# Reading a Binding Site Through Its Arginine: A Minibinder Against a HicA Family Toxin

The most distinctive residue of this site is an arginine, exposed in a loop beside a greasy leucine. It offers a binder two things at once: a positive charge, and a long, flat side chain that aromatic rings can cover. The protein that carries it is a bacterial HicA family toxin, part of a type II toxin-antitoxin system. The binder is an 89-residue helical minibinder.

Target sequence: MPKAVEMWLWLEFLKAQGLVYIRTHASHDIYDRPDNSLLRNITVRPNKDDEVPMTHMKTSLQTLGLQMKDFTEWQKQRGKGNKKKKVVQPEKKATDSE

Starting binder sequence: GLSPAARRFIRRVARAKARGEGAYYVEAYESEEAFVAHVERKVLERVRASPTFRRKALRLFRRLGRMARRGASGAELFDEMIFDLQRMQ

Folding the sequences together gives this model.
Amino acid sequence: MPKAVEMWLWLEFLKAQGLVYIRTHASHDIYDRPDNSLLRNITVRPNKDDEVPMTHMKTSLQTLGLQMKDFTEWQKQRGKGNKKKKVVQPEKKATDSE
Amino acid sequence: GLSPAARRFIRRVARAKARGEGAYYVEAYESEEAFVAHVERKVLERVRASPTFRRKALRLFRRLGRMARRGASGAELFDEMIFDLQRMQ
């Protein structure tokens, strides 16, 4: 069972699945595949440090035709490829959270 | 391409899902009914575009009907429907 997942990590996963931003509605960012093929859109809350509710993750995974294990395996592989120290100052998305 | 019964089924399970998730995806749509209409439209678009998808979807709807008779909730049926339909492509 995965631990609580922050929105920024979840968004990275969604982008890795090929999703793109299409619009913002009611202060939520709306995502779909580039060919508009999802049977329903996926929403992401704007605060990237917020925790993603488990029910939202499960619902979004179902919409993608995936299971939680697909996310946890992706996260595991991401950690391996991300083992190089990210310098705090590079493109600095992390610095803007301050 | 889908029978009125299949379309009613899609709308019924989508509505059940909307009510079970609360406001989460009302946030992406103007209303519960807008969400339901969106889901139905997207399925019909795929059905119109692909006879293979239509055939597989009809088999899925029969399976979902059996699940419903065995007690699956509308929200569970919606999740299964979306999961399987998305994997057909």

The arginine is the target's R40, and the leucine is L39. In the starting model, binder residues F35 and F78 lay against R40, while K42, V43, I82, L85 and Q86 gathered around L39. To one side, the binder's F83 covered the target's Q62, G65, L66 and Q67. To the other, Y24 and E27 met a more polar patch that included T43, H56 and H28.

Complexes and outcomes alike were computed, not measured: each swap was judged from a predicted structure and how favorable its interface appeared. Each trial was compared with the parent, the best design up to that point.

## 1. F78S

Variant F78S behaved as a compromised binder in the prediction, so the parent stayed as it was. F78, on helix 5, had rested its ring against the target's R40. The model did not place the serine variant reliably, so its new contacts could not be read. A likely reason for the loss is that serine is too small and polar to replace a ring lying on the arginine's side chain.

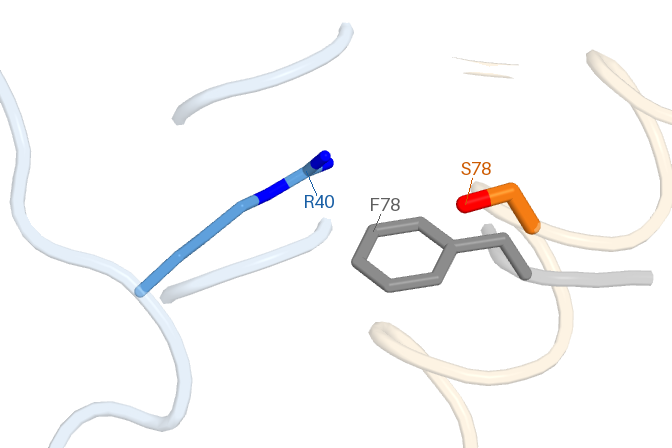
Close-up of F78S near the target's R40, with the old side chain in gray, the new one in orange and target residues in blue. The close-ups each come from a single predicted structure, whose polar contacts are dashed; the text follows the consensus of the predictions, so the two can differ.

## 2. E27Y + A28F

The E27Y + A28F variant was predicted to bring no gain and no loss, and it was not carried forward. Both positions sit on helix 2. E27 had hydrogen-bonded to the target's H28 and lain against it; Y27 held no lasting contact. A28 had only grazed the target, whereas F28 settled against H28 and T43. Elsewhere, I82 lost its contact with T63. New packing at 28 may have offset what was lost at 27, but the pair was not separated.

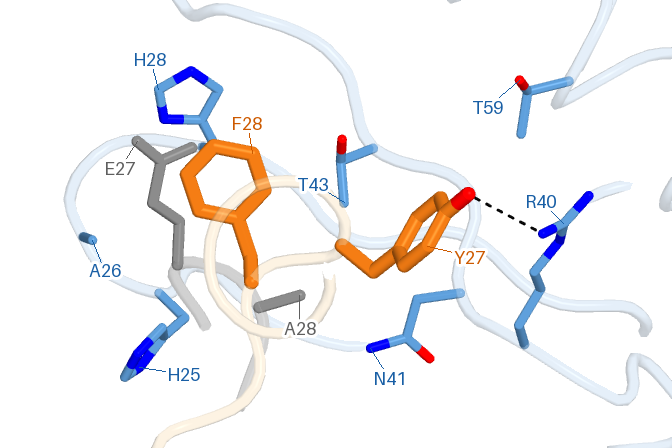
Close-up of E27Y + A28F around the target's H28, R40 and T43, with the old binder laid onto the new pose.

## 3. D79N + F83Y

Checked in silico, D79N + F83Y looked like a binder upgrade, and it became the new parent. Both residues are on helix 5. N79 kept the contact that D79 had made with the target's Q62, now with a neutral side chain in place of an acidic one. Y83 stayed against Q62 and G65 but no longer reached L66 or Q67. The binder's Q86 gained a hydrogen bond to the backbone of T63. The contacts did not clearly account for the improvement, and neither swap could be credited alone.

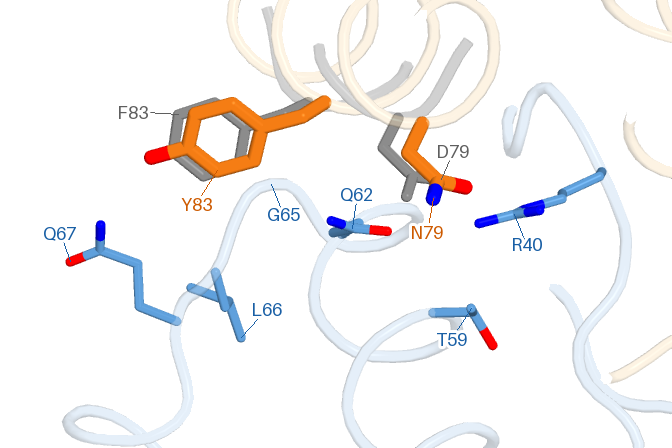
Close-up of D79N + F83Y, with the target's R40, Q62, G65, L66 and Q67 among the residues drawn.

## 4. A72I + E80L

The likely effect of A72I + E80L was that binding would get neither stronger nor weaker, so the parent was kept. A72 lies in a loop and E80 on helix 5, and neither position touched the target before or after. The changes appeared elsewhere: Y83 reached L66, while Q86 lost its hydrogen bond to the backbone of T63. Adding greasy side chains away from the contact surface gave the interface little to work with, which fits a neutral result.

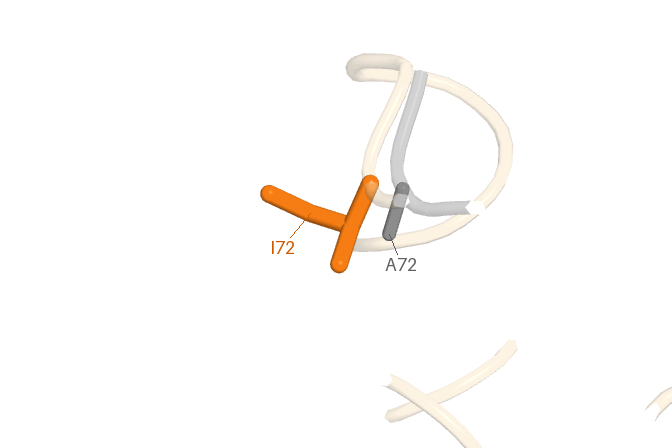
Close-up of A72I, where no target residue lies near enough to be drawn.

## 5. M81L

In the M81L variant, the interaction with the target was predicted to be weakened, and the parent stood. M81 is on helix 5 but made no lasting contact with the toxin. The variant was not placed with confidence, so no new contacts could be read. Leucine is also greasy but is branched and less flexible than methionine. It may have fitted less well within the binder, though the contacts themselves offered no explanation.

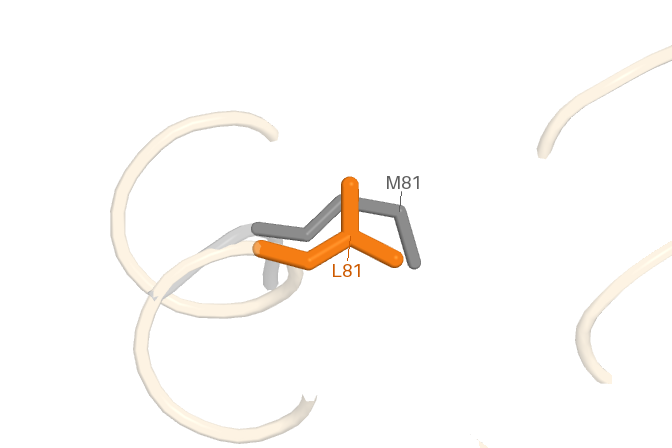
Close-up of M81L, where no target residue lies near enough to be drawn.

## 6. A72I + D84R

Judged against the parent, A72I + D84R was predicted to confer improved binding to the target, and both swaps were carried forward. I72 again made no contact, and neither D84 nor R84, on helix 5, touched the toxin. Y83 did regain contact with L66 and Q67. D84R turned a negative charge into a positive one, but nothing in the contacts showed how that would help. A72I had given no gain alongside E80L, which hints that D84R mattered more here without proving it.

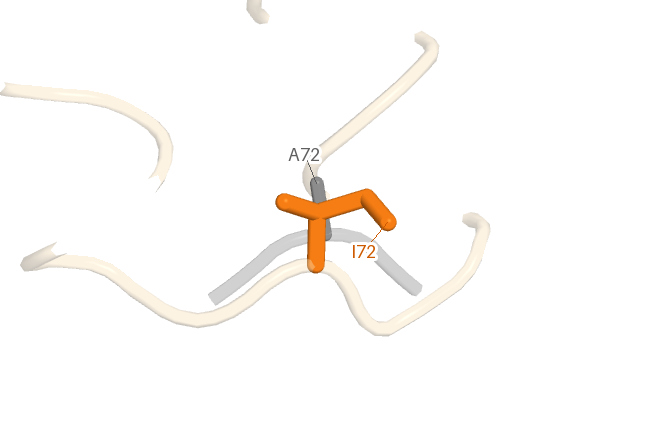
Close-up of A72I beside the D84R swap, where no target residue lies near enough to be drawn.

## 7. L85F

Variant L85F behaved as a badly compromised binder in the prediction, and the parent was retained. L85, on helix 5, had nestled against the target's L39, and F85 touched the same residue. The contact therefore survived on paper while the predicted binding fell sharply. The likeliest reason is size: a rigid ring is bulkier than leucine and may not have fitted this crowded spot comfortably.

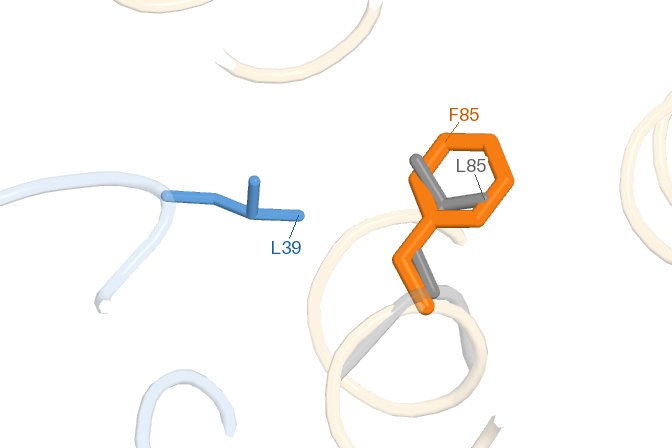
Close-up of L85F against the target's L39.

## 8. K17G

The K17G variant was a keeper, predicted to bind the target far better, and it became the new parent. K17, on helix 1, had placed its positive charge close to the target's R40, which carries the same charge. G17 made no lasting contact at all. With the lysine gone, N79 formed a hydrogen bond to R40, and I82 packed against it. Relief from repulsion between like charges is the natural inference: here, removing a side chain appeared to be worth more than adding one.

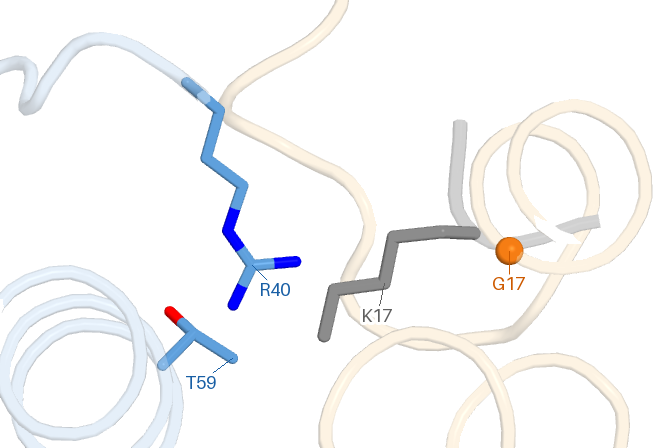
Close-up of K17G near the target's R40 and T59.

## 9. N79Q

Checked in silico, N79Q looked like a binder downgrade, so N79 stayed. Glutamine carries the same amide as asparagine on a longer chain, and it kept both the hydrogen bond to the target's R40 and the packing against Q62. E27 gained a hydrogen bond from its backbone to H25, and Q86 gained one to the backbone of T63, while Y24 lost its bond to S60. The contact list did not explain the decline. The extra length and flexibility may have made the same contacts costlier to hold.

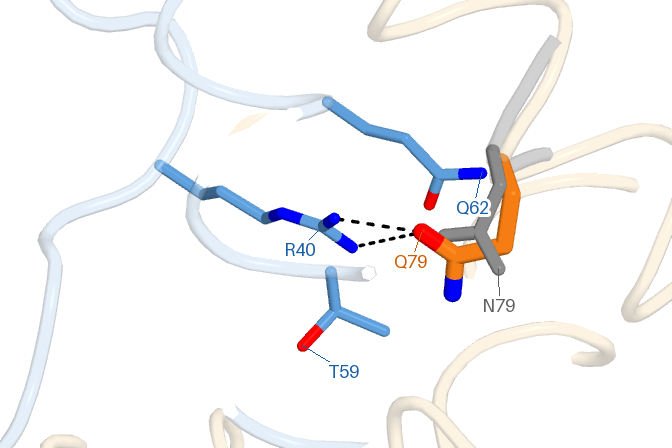
Close-up of N79Q beside the target's R40, T59 and Q62.

## 10. A28R

The likely effect of A28R was that binding would get much weaker, and the parent was kept. A28, on helix 2, had made a small contact with the target's I30. R28 kept that contact and added packing and a hydrogen bond to N41. Yet Y24 lost its hydrogen bond to S60, and E27 lost its bond to H28. Since bulky F28 had been tolerated alongside E27Y, size alone seems an incomplete explanation; the added positive charge probably suited this spot poorly.

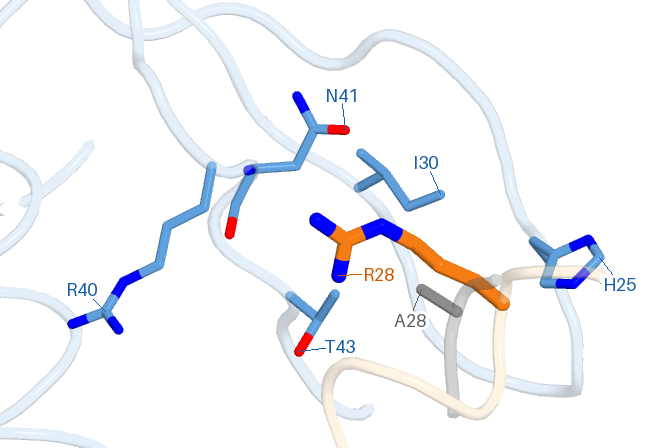
Close-up of A28R around the target's H25, I30, R40, N41 and T43, with the old binder laid onto the new pose.

## 11. Y83R

In the Y83R variant, the interaction with the target was predicted to be weakened, and the parent stood. Y83, on helix 5, had spread over the target's Q62, G65, L66 and Q67; R83 only brushed Q62. Q86 also let go of L39 and T63, and Y24 lost its bond to S60. New contacts arose far from the swap, including a salt bridge from K42 to D32. They evidently did not compensate for losing the tyrosine's broad cover, which arginine replaced with nothing firm.

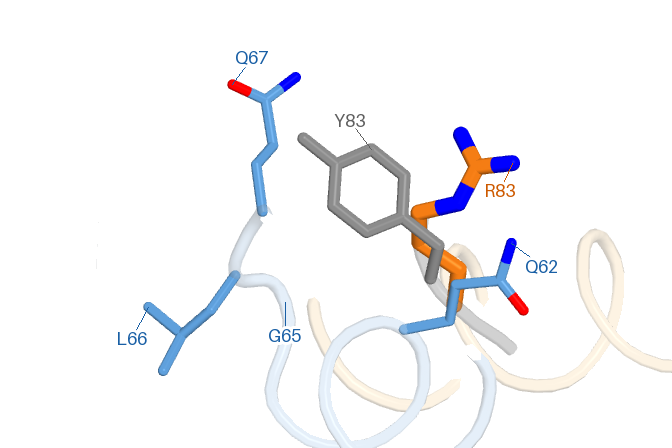
Close-up of Y83R beside the target's Q62, G65, L66 and Q67.

## 12. E27G + Y83R

Judged against the parent, E27G + Y83R was predicted to confer greatly diminished binding to the target, and neither swap was kept. G27 held a hydrogen bond to the target's H28 through its backbone, but the glutamate's side-chain contacts were gone. R83 touched only Q62. K42 again paired with D32, and H38 bonded to N41, without rescuing the design. Y83R alone had been less damaging, so losing the side chain at 27 probably added to the harm.

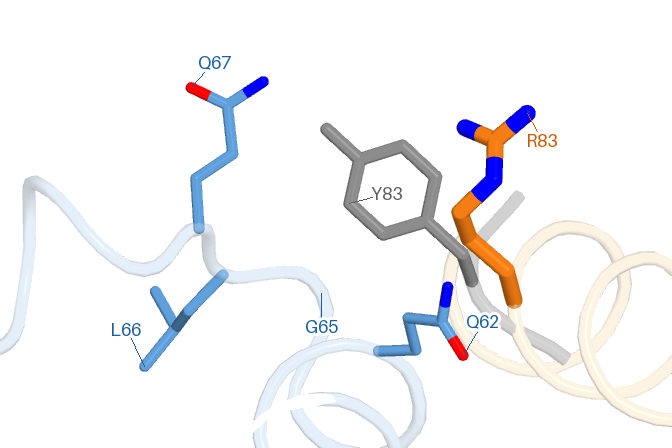
Close-up of Y83R, made together with E27G, beside the target's Q62, G65, L66 and Q67.

## 13. Y25R

Variant Y25R behaved as a compromised binder in the prediction, and Y25 was retained. On helix 2 of the parent, Y25 both hydrogen-bonded to the target's R40 and lay against it. R25 held no lasting contact. E27 also lost its hydrogen bond to H28, and A28 its contact with I30. Setting one arginine opposite another probably invited repulsion where a neutral ring had been welcome.

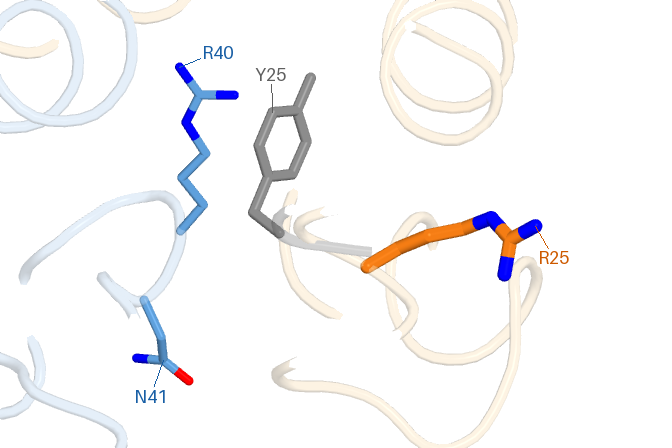
Close-up of Y25R near the target's R40 and N41.

## 14. Y24R

The Y24R variant was one to drop, predicted to bind the target far worse, so the parent was unchanged. Y24, on helix 2, had packed against the target's T43 and H56 while hydrogen-bonding to T59, S60 and the backbone of H56. R24 still bonded to T43 and T59 and rested on H56, but the bonds to S60 and the H56 backbone disappeared. Q86 gained a bond to the backbone of T63. Arginine can form hydrogen bonds, but it probably could not match tyrosine's mix of aromatic surface and polar tip.

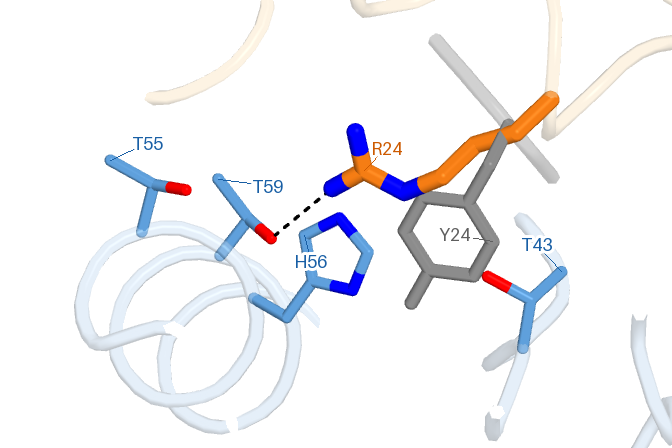
Close-up of Y24R around the target's T43, T55, H56 and T59, with the old binder laid onto the new pose.

## 15. Y83E + Q86A

Checked in silico, Y83E + Q86A looked like a wash, and the parent was kept. E83 gave up the contacts with the target's G65, L66 and Q67 but hydrogen-bonded to Q62 and stayed against it. A86 retained only glancing contacts in place of Q86's packing and its bond to the backbone of L39. Y24 also lost its bond to S60. The new bond to Q62 may have repaid part of the loss, but so many missing contacts made the neutral result hard to explain.

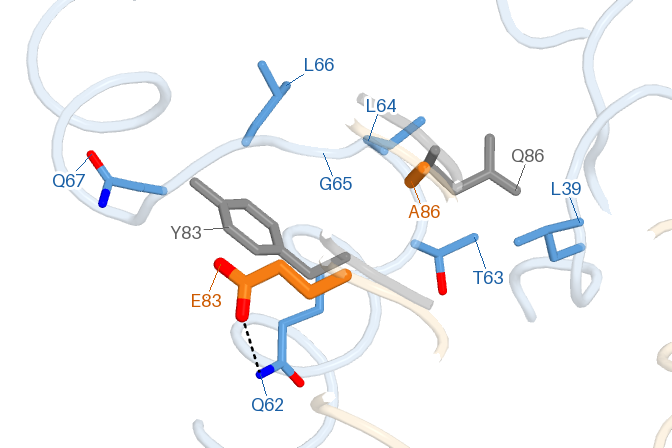
Close-up of Y83E + Q86A, with the target's L39, Q62, T63, G65 and L66 among the residues drawn.

## 16. F35Y

The likely effect of F35Y was that binding would get weaker, so F35 stayed. This helix 3 residue had set its ring against the target's R40; Y35 made only faint contact with R40 and N41. K42 gained a salt bridge with D32 and a hydrogen bond to the backbone of L38, while Y24 lost its bond to S60. The added hydroxyl is the only chemical difference, and it probably disturbed a snug, nonpolar fit.

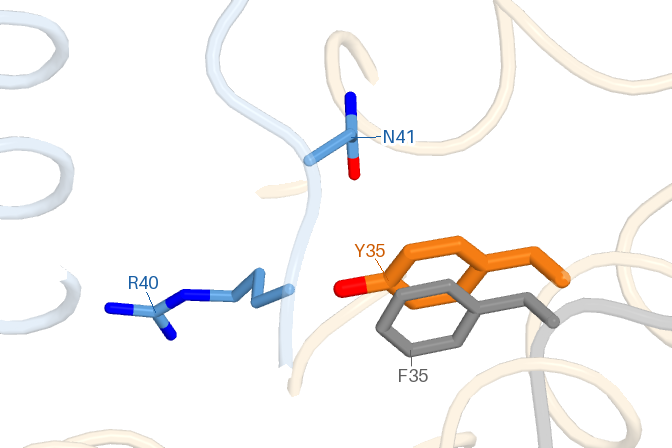
Close-up of F35Y near the target's R40 and N41.

## 17. V39L + K42M

In the V39L + K42M variant, the interaction with the target was predicted to be greatly weakened, and the parent stood. Both positions are on helix 3. L39 of the binder packed against L39 of the target, which V39 had hardly met. M42 kept contact with the target's L39 and added S37, but it could not make K42's hydrogen bond to the backbone of N36. That lost polar anchor may have outweighed the extra greasy contact, though the two swaps were not tested apart.

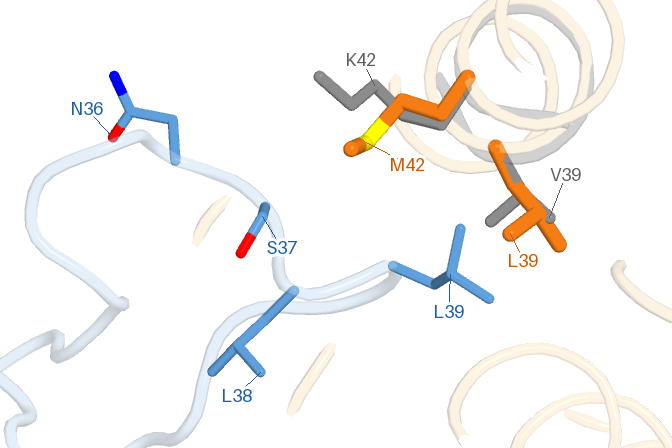
Close-up of V39L + K42M around the target's N36, S37, L38 and L39, with the old binder laid onto the new pose.

## The overall best and its lessons

The overall best was the design reached with K17G, which also carried D79N, F83Y, A72I and D84R. It was predicted to bind far better than the starting binder.

Final binder sequence: GLSPAARRFIRRVARAGARGEGAYYVEAYESEEAFVAHVERKVLERVRASPTFRRKALRLFRRLGRMARRGISGAELFNEMIYRLQRMQ

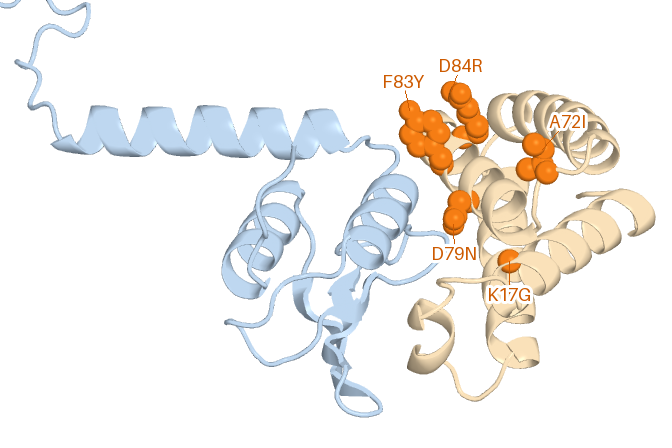
The whole final complex, with the target in pale blue, the binder in pale orange and the side chains that differ from the start as orange spheres.

The predictions favor a binder that surrounds the target's R40 with neutral partners. F35 and F78 supplied rings, Y25 a ring with a polar tip, and N79 a short amide. Positive charge is best kept away: removing K17 brought a large predicted gain, and Y25R a loss. At 79, asparagine was favored over the longer glutamine.

Around the target's L39, they favor a close greasy fit with a few polar anchors. Leucine suited position 85, where phenylalanine was strongly disfavored. K42 is worth keeping for its bond to the backbone of N36, although its replacement was tested only together with V39L.

On the polar side, position 24 wants tyrosine, which serves T43, H56, T59 and S60 together. The S60 bond alone should not be overvalued, since it also vanished in a variant predicted to be neutral. Position 28 should not carry arginine. Glutamate at 27 is a sensible default, but its evidence comes only from paired swaps.

Near Q62 and L66, tyrosine at 83 is a sound choice and arginine a poor one, while glutamate was tolerated alongside Q86A. The benefit of A72I + D84R remains unexplained by contacts, and the two are best treated as a pair. The broader lesson is that new contacts did not guarantee a better prediction: A28R gained them and fared far worse, while K17G began by taking a side chain away.